The surface this nanobody covered was a mixed one: a helical patch rich in aromatic side chains, strands bearing acidic residues, and loops with exposed backbone. It belonged to a DUF5710 domain-containing protein from Lachnospiraceae. Every structure and binding effect here was computed rather than measured, and any could be mistaken.

The target sequence, possibly one domain of the protein, was: MALILKVPYEEKDEAKVLGAKWNPQLKKWYVEKRKDYHKFTKWILGDKEQVYILCDYFYVVEGLHTCFKCRNLTQVIGYGVKKYFDVCNPELYGDEKAWSFEDDEIHIASHIYPLPEKVLNYLKDKYGYYESYSKTIQSSYLANHCSNCKVIQGDFYLFGEVDSPFFIDSEERARKLKLYRVPLKNDIIVEADIGRGSEDWLIEVFAQSIDLSIDGRVE

The starting nanobody was: EVQLLESGGGEVQPGGSLRLSCAASGFTLGKRIMSWYRQAPGKQREWVSTIELGGNTYYAESVKGRFTISRDNAKNTLYLQMSSLRAEDTAVYYCAKRRGFRVDSESDISSWGQGTLVTVKP

Co-folded model of the target and the binder:
């Protein structure tokens, strides 16, 4: 699939020499072949870190959580990724950072930024998943909220603590997850927090897979 | 390149206090999940504390109420304020940049500092 780049006008000749192509309808440069993506690290990574390229699809993962305050059950949202490039992984020897391509297990991600707008709107409409202001960082961030009492459910209690809904260490825990597959028209560049649990293979085997009603035009 | 440099370790009496610092470079600390770990002599490295993107903080049961994790984003620096120190807190303390939240293994750690030694005298 293609990868859309943000290339400043003054850098267009450099991108073109490396093999990027111009899409006149989108007014964007793009790279057609995954084998060539590494040539464009300048524009893919930029000054960011923990950058990934999600390929073909990713998952919205729904879990059930007992609210720490009101004790009611509430649905909570995380993400699953299987097919992706790890842009910052230094696996290869040489003068450049090595990229790795993963396609083995579904791994849980607690944060993906940016999300495709249609996916974000769907999640905000269906779940207690929306932005809340943090006085500590003096800005807003996406968070899970209890469907009953509206209290933020901290990410540690969802992803990090033993027995949390997205801490997958057993078949029983994995069976409680619902995976909604989100197909992608193009590969997408994201910043993400991707966990690597030793039992992550259980997710694909035992979680309930559900085709998402969001159409496949996610870009 | 990512670098984490711890400082502030030393010797202290039981009941005493220390503040550890971790100067970060090569990334924006305030945009990442950050943790402290420690390794006592002859033991496996264990999780101590985590600060998440929204500023919420979490602690191992053994240090809850005594340790406080914080950060100064302007200085790109992580802190661990340790109070009411006990002999069992003697360890090398490591700053860690996380890729994920799980504390039960080190697979979610993308970068480690070199460590700073804290010794609590018996």
């Amino acid at each position: 699939m293609a990868l859309i780049l943000k290339v400043p006008y003054e850098e267009k000749d450099e991108a073109k020499v490396l093999g990027a192509k111009w899409n006149p309808q989108l007014k964007k440069w793009y790279v057609e072949k995954r084998k060539d993506y590494h040539k464009f690290t300048k524009w893919i990574l930029g000054d960011k870190e923990q950058v990934y390229i999600l390929c073909d699809y990713f998952y919205v993962v729904e879990g059930l959580h007992t609210c720490f305050k009101c004790r009611n059950l509430t649905q909570v949202i995380g993400y699953g990724v299987k097919k992706y490039f790890d842009v910052c992984n230094p696996e290869l020897y040489g003068d450049e950072k090595a990229w790795s391509f993963e396609d083995d297990e579904i791994h849980i991600a607690s944060h993906i930024y940016p999300l495709p707008e249609k996916v974000l709107n769907y999640l905000k409409d269906k779940y207690g998943y929306y932005e809340s202001y943090s006085k500590t960082i003096q800005s807003s961030y996406l968070a899970n909220h209890c469907s009953n009492c509206k209290v933020i459910q901290g990410d540690f209690y969802l992803f990090g603590e033993v027995d949390s809904p997205f801490f997958i260490d057993s078949e029983e825990r994995a069976r409680k997850l619902k995976l909604y597959r989100v197909p992608l028209k193009n590969d997408i560049i994201v910043e993400a927090d991707i966990g690597r649990g030793s039992e992550d293979w259980l997710i694909e085997v035992f979680a309930q897979s559900i085709d998402l009603s969001i159409d496949g035009r996610v870009e | 390149e990512v670098q984490l440099l711890e400082s502030g370790g030393g010797e202290v009496q039981p009941g005493g206090s220390l503040r550890l610092s971790c100067a970060a470079s090569g990334f924006t600390l305030g945009k990442r999940i950050m943790s402290w770990y420690r390794q006592a002599p002859g033991k496996q490295r264990e999780w101590v504390s985590t600060i998440e993107l929204g500023g919420n903080t979490y602690y191992a049961e053994s240090v809850k109420g005594r340790f406080t994790i914080s950060r100064d984003n302007a200085k790109n620096t992580l802190y661990l304020q340790m109070s009411s120190l006990r002999a069992e807190d003697t360890a090398v303390y490591y700053c860690a940049k996380r890729r994920g939240f799980r504390v039960d293994s080190e697979s979610d750690i993308s970068s480690w500092g070199q460590g700073t030694l804290v010794t609590v005298k018996p």

Numbering ran sequentially along each chain, without an antibody scheme. Each variant made one swap in the template, meaning the best design so far.

We began in CDR3, with Arg99 to Lys. The arginine made a backbone-to-backbone hydrogen bond with the target's Ile194 and lay near the like charge of its Arg196. Computed binding stayed about level, and the template stood. Lysine kept the bond and leaned on the target's Gln50. A main-chain contact probably cared little which side chain came with it.

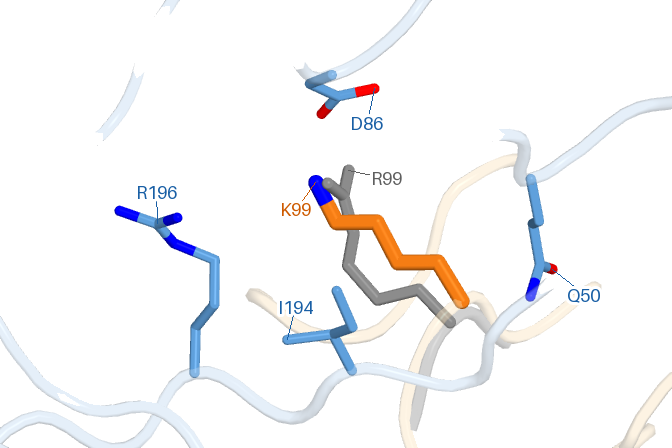
Arg99 to Lys near the target's Gln50, Ile194 and Arg196, with the old side chain gray, the new one orange and target residues blue. Dashes in these pictures mark polar contacts in a single prediction; a bond that most other predictions lack is treated as absent in the text.

Further along CDR3 came Ser107 to Thr. The serine rested against the target's Arg196 and hydrogen-bonded to its backbone. This variant was predicted to bind more tightly and became the template. Threonine made the same contacts, while the binder's Arg99 no longer sat close to that target arginine. Less repulsion may have helped, or the branched side chain may have steadied the loop.

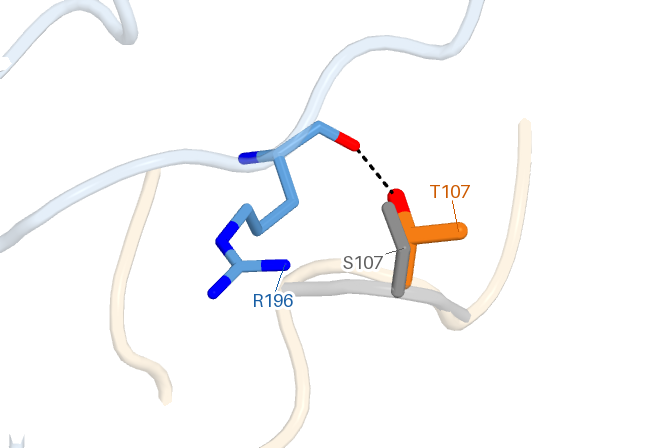
Ser107 to Thr beside the target's Arg196.

In CDR2, Tyr58 to Trp enlarged a ring that lay against the target's Phe156 and Tyr157. The predicted effect was negative, so tyrosine stayed. Tryptophan touched the same partners, which left the loss unexplained by contacts alone.

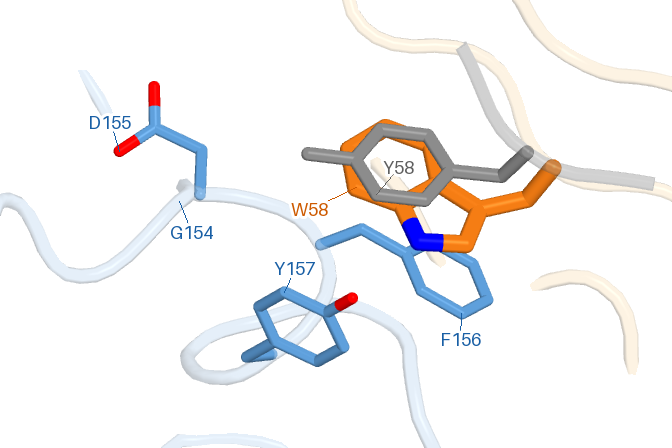
Tyr58 to Trp with the target's Phe156 and Tyr157.

Over in CDR1, Ile33 to Asp replaced a hydrophobic side chain touching the target's Asp193. Computed binding went down sharply, and the swap was dropped. The complex could not be modelled with confidence, so there were no new contacts to trust. A likely cause was the placing of one negative charge against another.

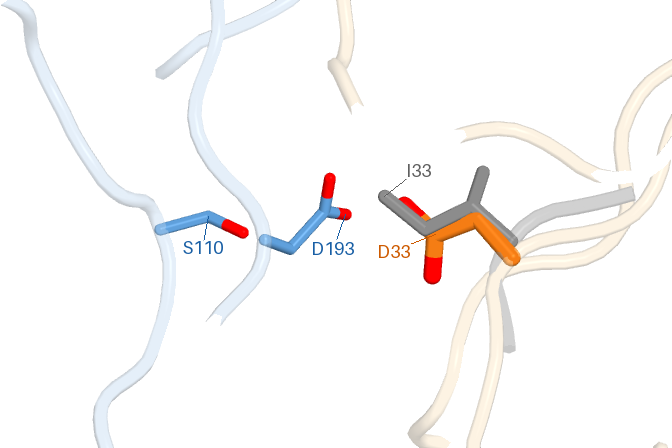
Ile33 to Asp, shown with the target's Ser110 and Asp193.

Next was Leu53 to Arg in CDR2, where leucine leaned on the target's His111. The swap was expected to enhance affinity, and it joined Thr107 in the template. Arginine still met the histidine and added a salt bridge to the target's Asp193. Its long stem apparently did the leucine's job while its tip paired with the acid.

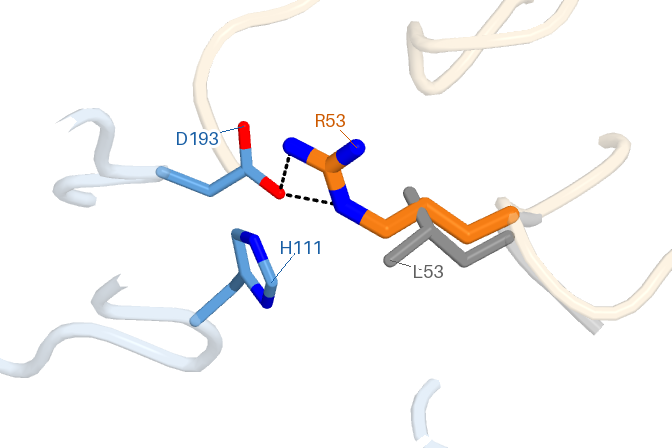
Leu53 to Arg with the target's His111 and Asp193.

Back in CDR3 came Arg102 to Tyr. On the target, this arginine touched Phe167 and Gly197, hydrogen-bonded to the Ile168 backbone and formed a salt bridge with Glu199. The variant was predicted to bind more weakly and was set aside. Tyrosine lay against the target's Phe159, Phe167 and Gly195 through Gly197, and bonded to its Phe166 backbone. The binder's Arg99 also found new polar partners. But the Glu199 bridge was gone, and the binder's Phe101 lost touch with the target's Asp155 and Phe156. Those losses seemed to outweigh the gains.

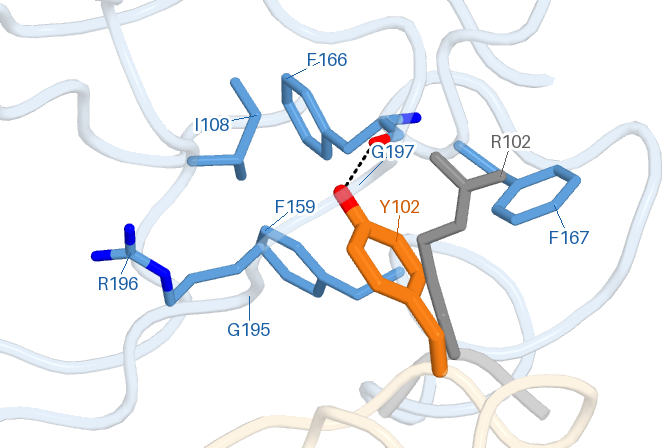
Arg102 to Tyr among the target's Phe159, Phe166, Phe167 and Gly197.

Arg102 to Glu then reversed the charge of that same arginine, the partner of the target's Glu199. Computed binding went down, and arginine remained. Glutamate kept only the contact with the target's Phe167, while contacts elsewhere were reshuffled. Together, the two replacements suggested that this position suited a long, positive side chain able to reach both an acid and the backbone.

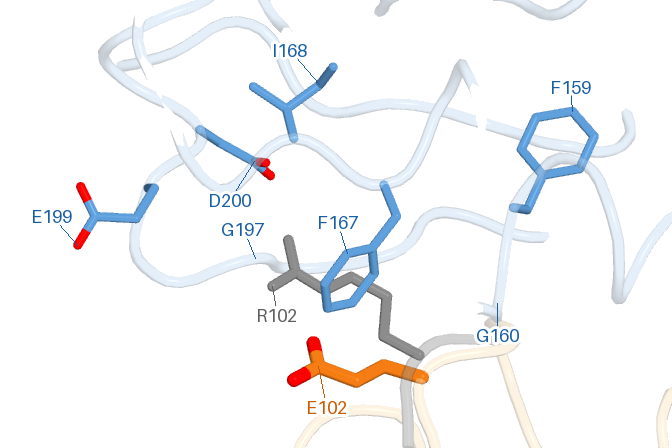
Arg102 to Glu near the target's Phe167, Ile168 and Glu199.

Arg99 to Lys came up again, now on the template carrying Thr107 and Arg53, where the arginine's only contact was its backbone bond to the target's Ile194. The predicted effect was neutral, and the swap was not kept. Lysine preserved that bond, again pointing to the main chain as the working part.

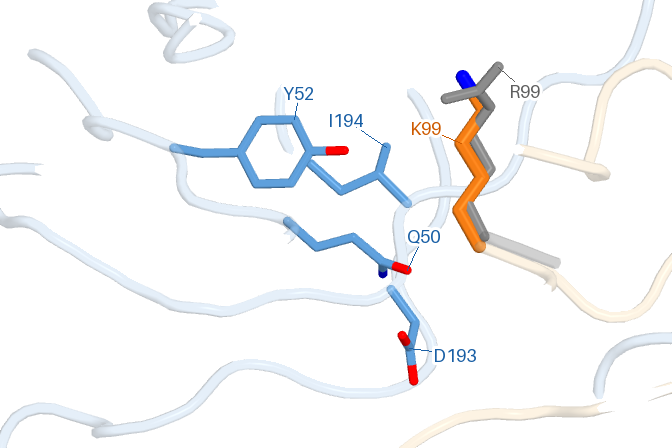
Arg99 to Lys with the target's Gln50, Asp193 and Ile194.

Also in CDR3, Asp104 to Arg exchanged a short acid resting on the target's Phe167 for a long base. It was expected to reduce affinity greatly, so aspartate stayed. The new arginine left the ring for a salt bridge with the target's Glu161. Meanwhile the binder's Arg102 gained a bridge to the target's Asp200 but lost its bond to the Ile168 backbone. Perhaps another positive charge disturbed an already arginine-rich loop, at a cost the new bridges could not repay.

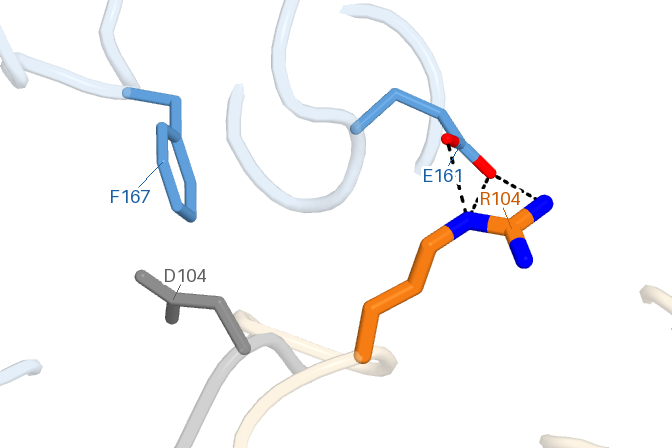
Asp104 to Arg with the target's Glu161 and Phe167.

Phe101 to Tyr added a hydroxyl to the CDR3 ring nestled among the target's Ser110, Asp155, Phe156 and Phe159. Computed binding hardly moved, and the template kept phenylalanine. Tyrosine held all those contacts and hydrogen-bonded to Asp155. That bond may only have paid for stripping water from the hydroxyl.

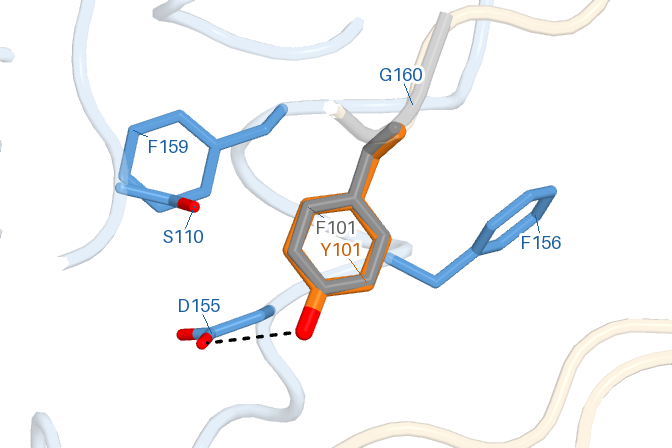
Phe101 to Tyr among the target's Ser110, Asp155, Phe156 and Phe159.

Then came Asn56 to Leu in CDR2, where asparagine just grazed the target's Tyr141 and Gly154. The predicted effect was positive, and Leu56 entered the template. Leucine brushed the same residues and also the target's Ile152. Such light contacts explained little, though a nonpolar side chain plausibly suited those neighbours better.

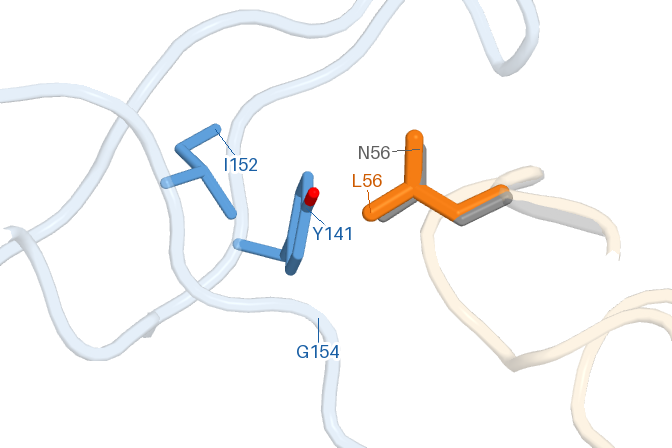
Asn56 to Leu near the target's Tyr141, Ile152 and Gly154.

Nearby, Tyr58 to Leu removed the ring that met the target's Phe156 and Tyr157. This variant was predicted to bind far more weakly and was discarded. Leucine reached only Phe156. The binder's Leu56 picked up Tyr157, but its Thr28 and Ile33 lost hold of the target's Glu49 and Asp193, respectively, suggesting a shifted pose. With tryptophan also disfavored, the site seemed to prefer a ring of tyrosine's size.

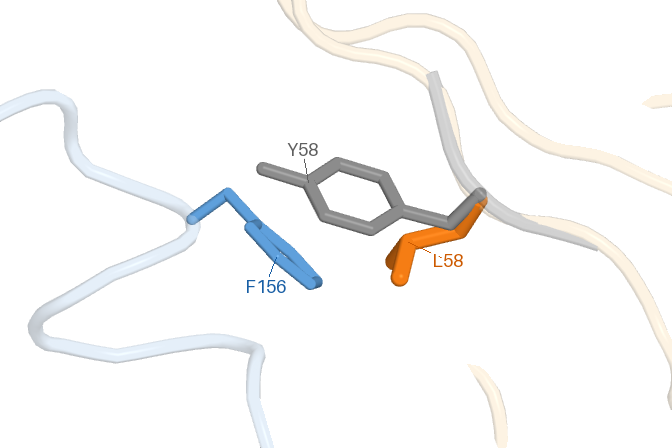
Tyr58 to Leu beside the target's Phe156, with the old binder laid onto the new pose.

In CDR1, Arg32 to Tyr changed a residue that formed salt bridges with the target's Glu49 and Glu191, and both touched and hydrogen-bonded to its Gln50. Expected affinity was much the same, so the template was unchanged. Tyrosine lay against Glu49 and Gln50 and bonded to the Glu49 backbone. The binder's Thr28 let go of that glutamate, but its Val2 moved into contact and its Lys97 formed a salt bridge there, which probably compensated.

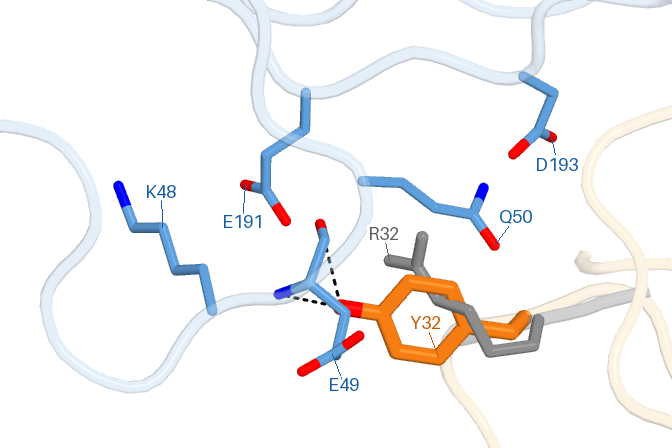
Arg32 to Tyr with the target's Glu49, Gln50 and Glu191.

Gly54 to Tyr put a ring on a CDR2 residue whose backbone hydrogen-bonded to the target's Ser134. Computed binding fell, and glycine was retained. Tyrosine reached the target's Ile137 and Tyr141, but the Ser134 bond disappeared, as did a bond from the binder's Glu52 to the target's Asp155 backbone. Glycine likely allowed a close approach that the ring prevented.

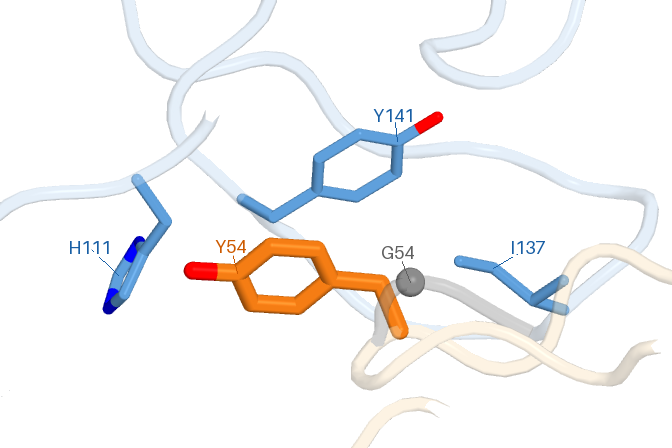
Gly54 to Tyr near the target's His111, Ile137 and Tyr141.

The best design overall thus carried Ser107 to Thr, Leu53 to Arg and Asn56 to Leu. It was predicted to bind far more tightly than the start, with a confidently modelled interface.

Its sequence was: EVQLLESGGGEVQPGGSLRLSCAASGFTLGKRIMSWYRQAPGKQREWVSTIERGGLTYYAESVKGRFTISRDNAKNTLYLQMSSLRAEDTAVYYCAKRRGFRVDSETDISSWGQGTLVTVKP

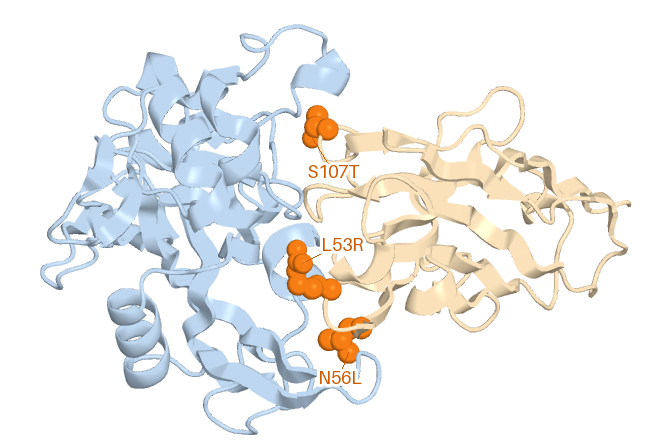
The whole final complex, with the target pale blue, the binder pale orange and the side chains that differ from the start as orange spheres.

So what did this target want? On its aromatic helix, the predictions favored rings from the binder: tyrosine at 58 and phenylalanine or tyrosine at 101, gathered around the target's Phe156 along with the untested framework residue Trp47. For its acids Asp193 and Glu199, they favored arginines at binder positions 53 and 102. Elsewhere on the binder they preferred leucine at 56, threonine at 107, isoleucine at 33, glycine at 54 and aspartate at 104, while tolerating lysine at 99 and tyrosine at 32.

The predictions argued most strongly against an acid at 33, arginine at 104 and loss of the ring at 58. They also disfavored a larger ring at 58, bulk at 54 and giving up the arginine at 102, even when the replacement touched more of the target.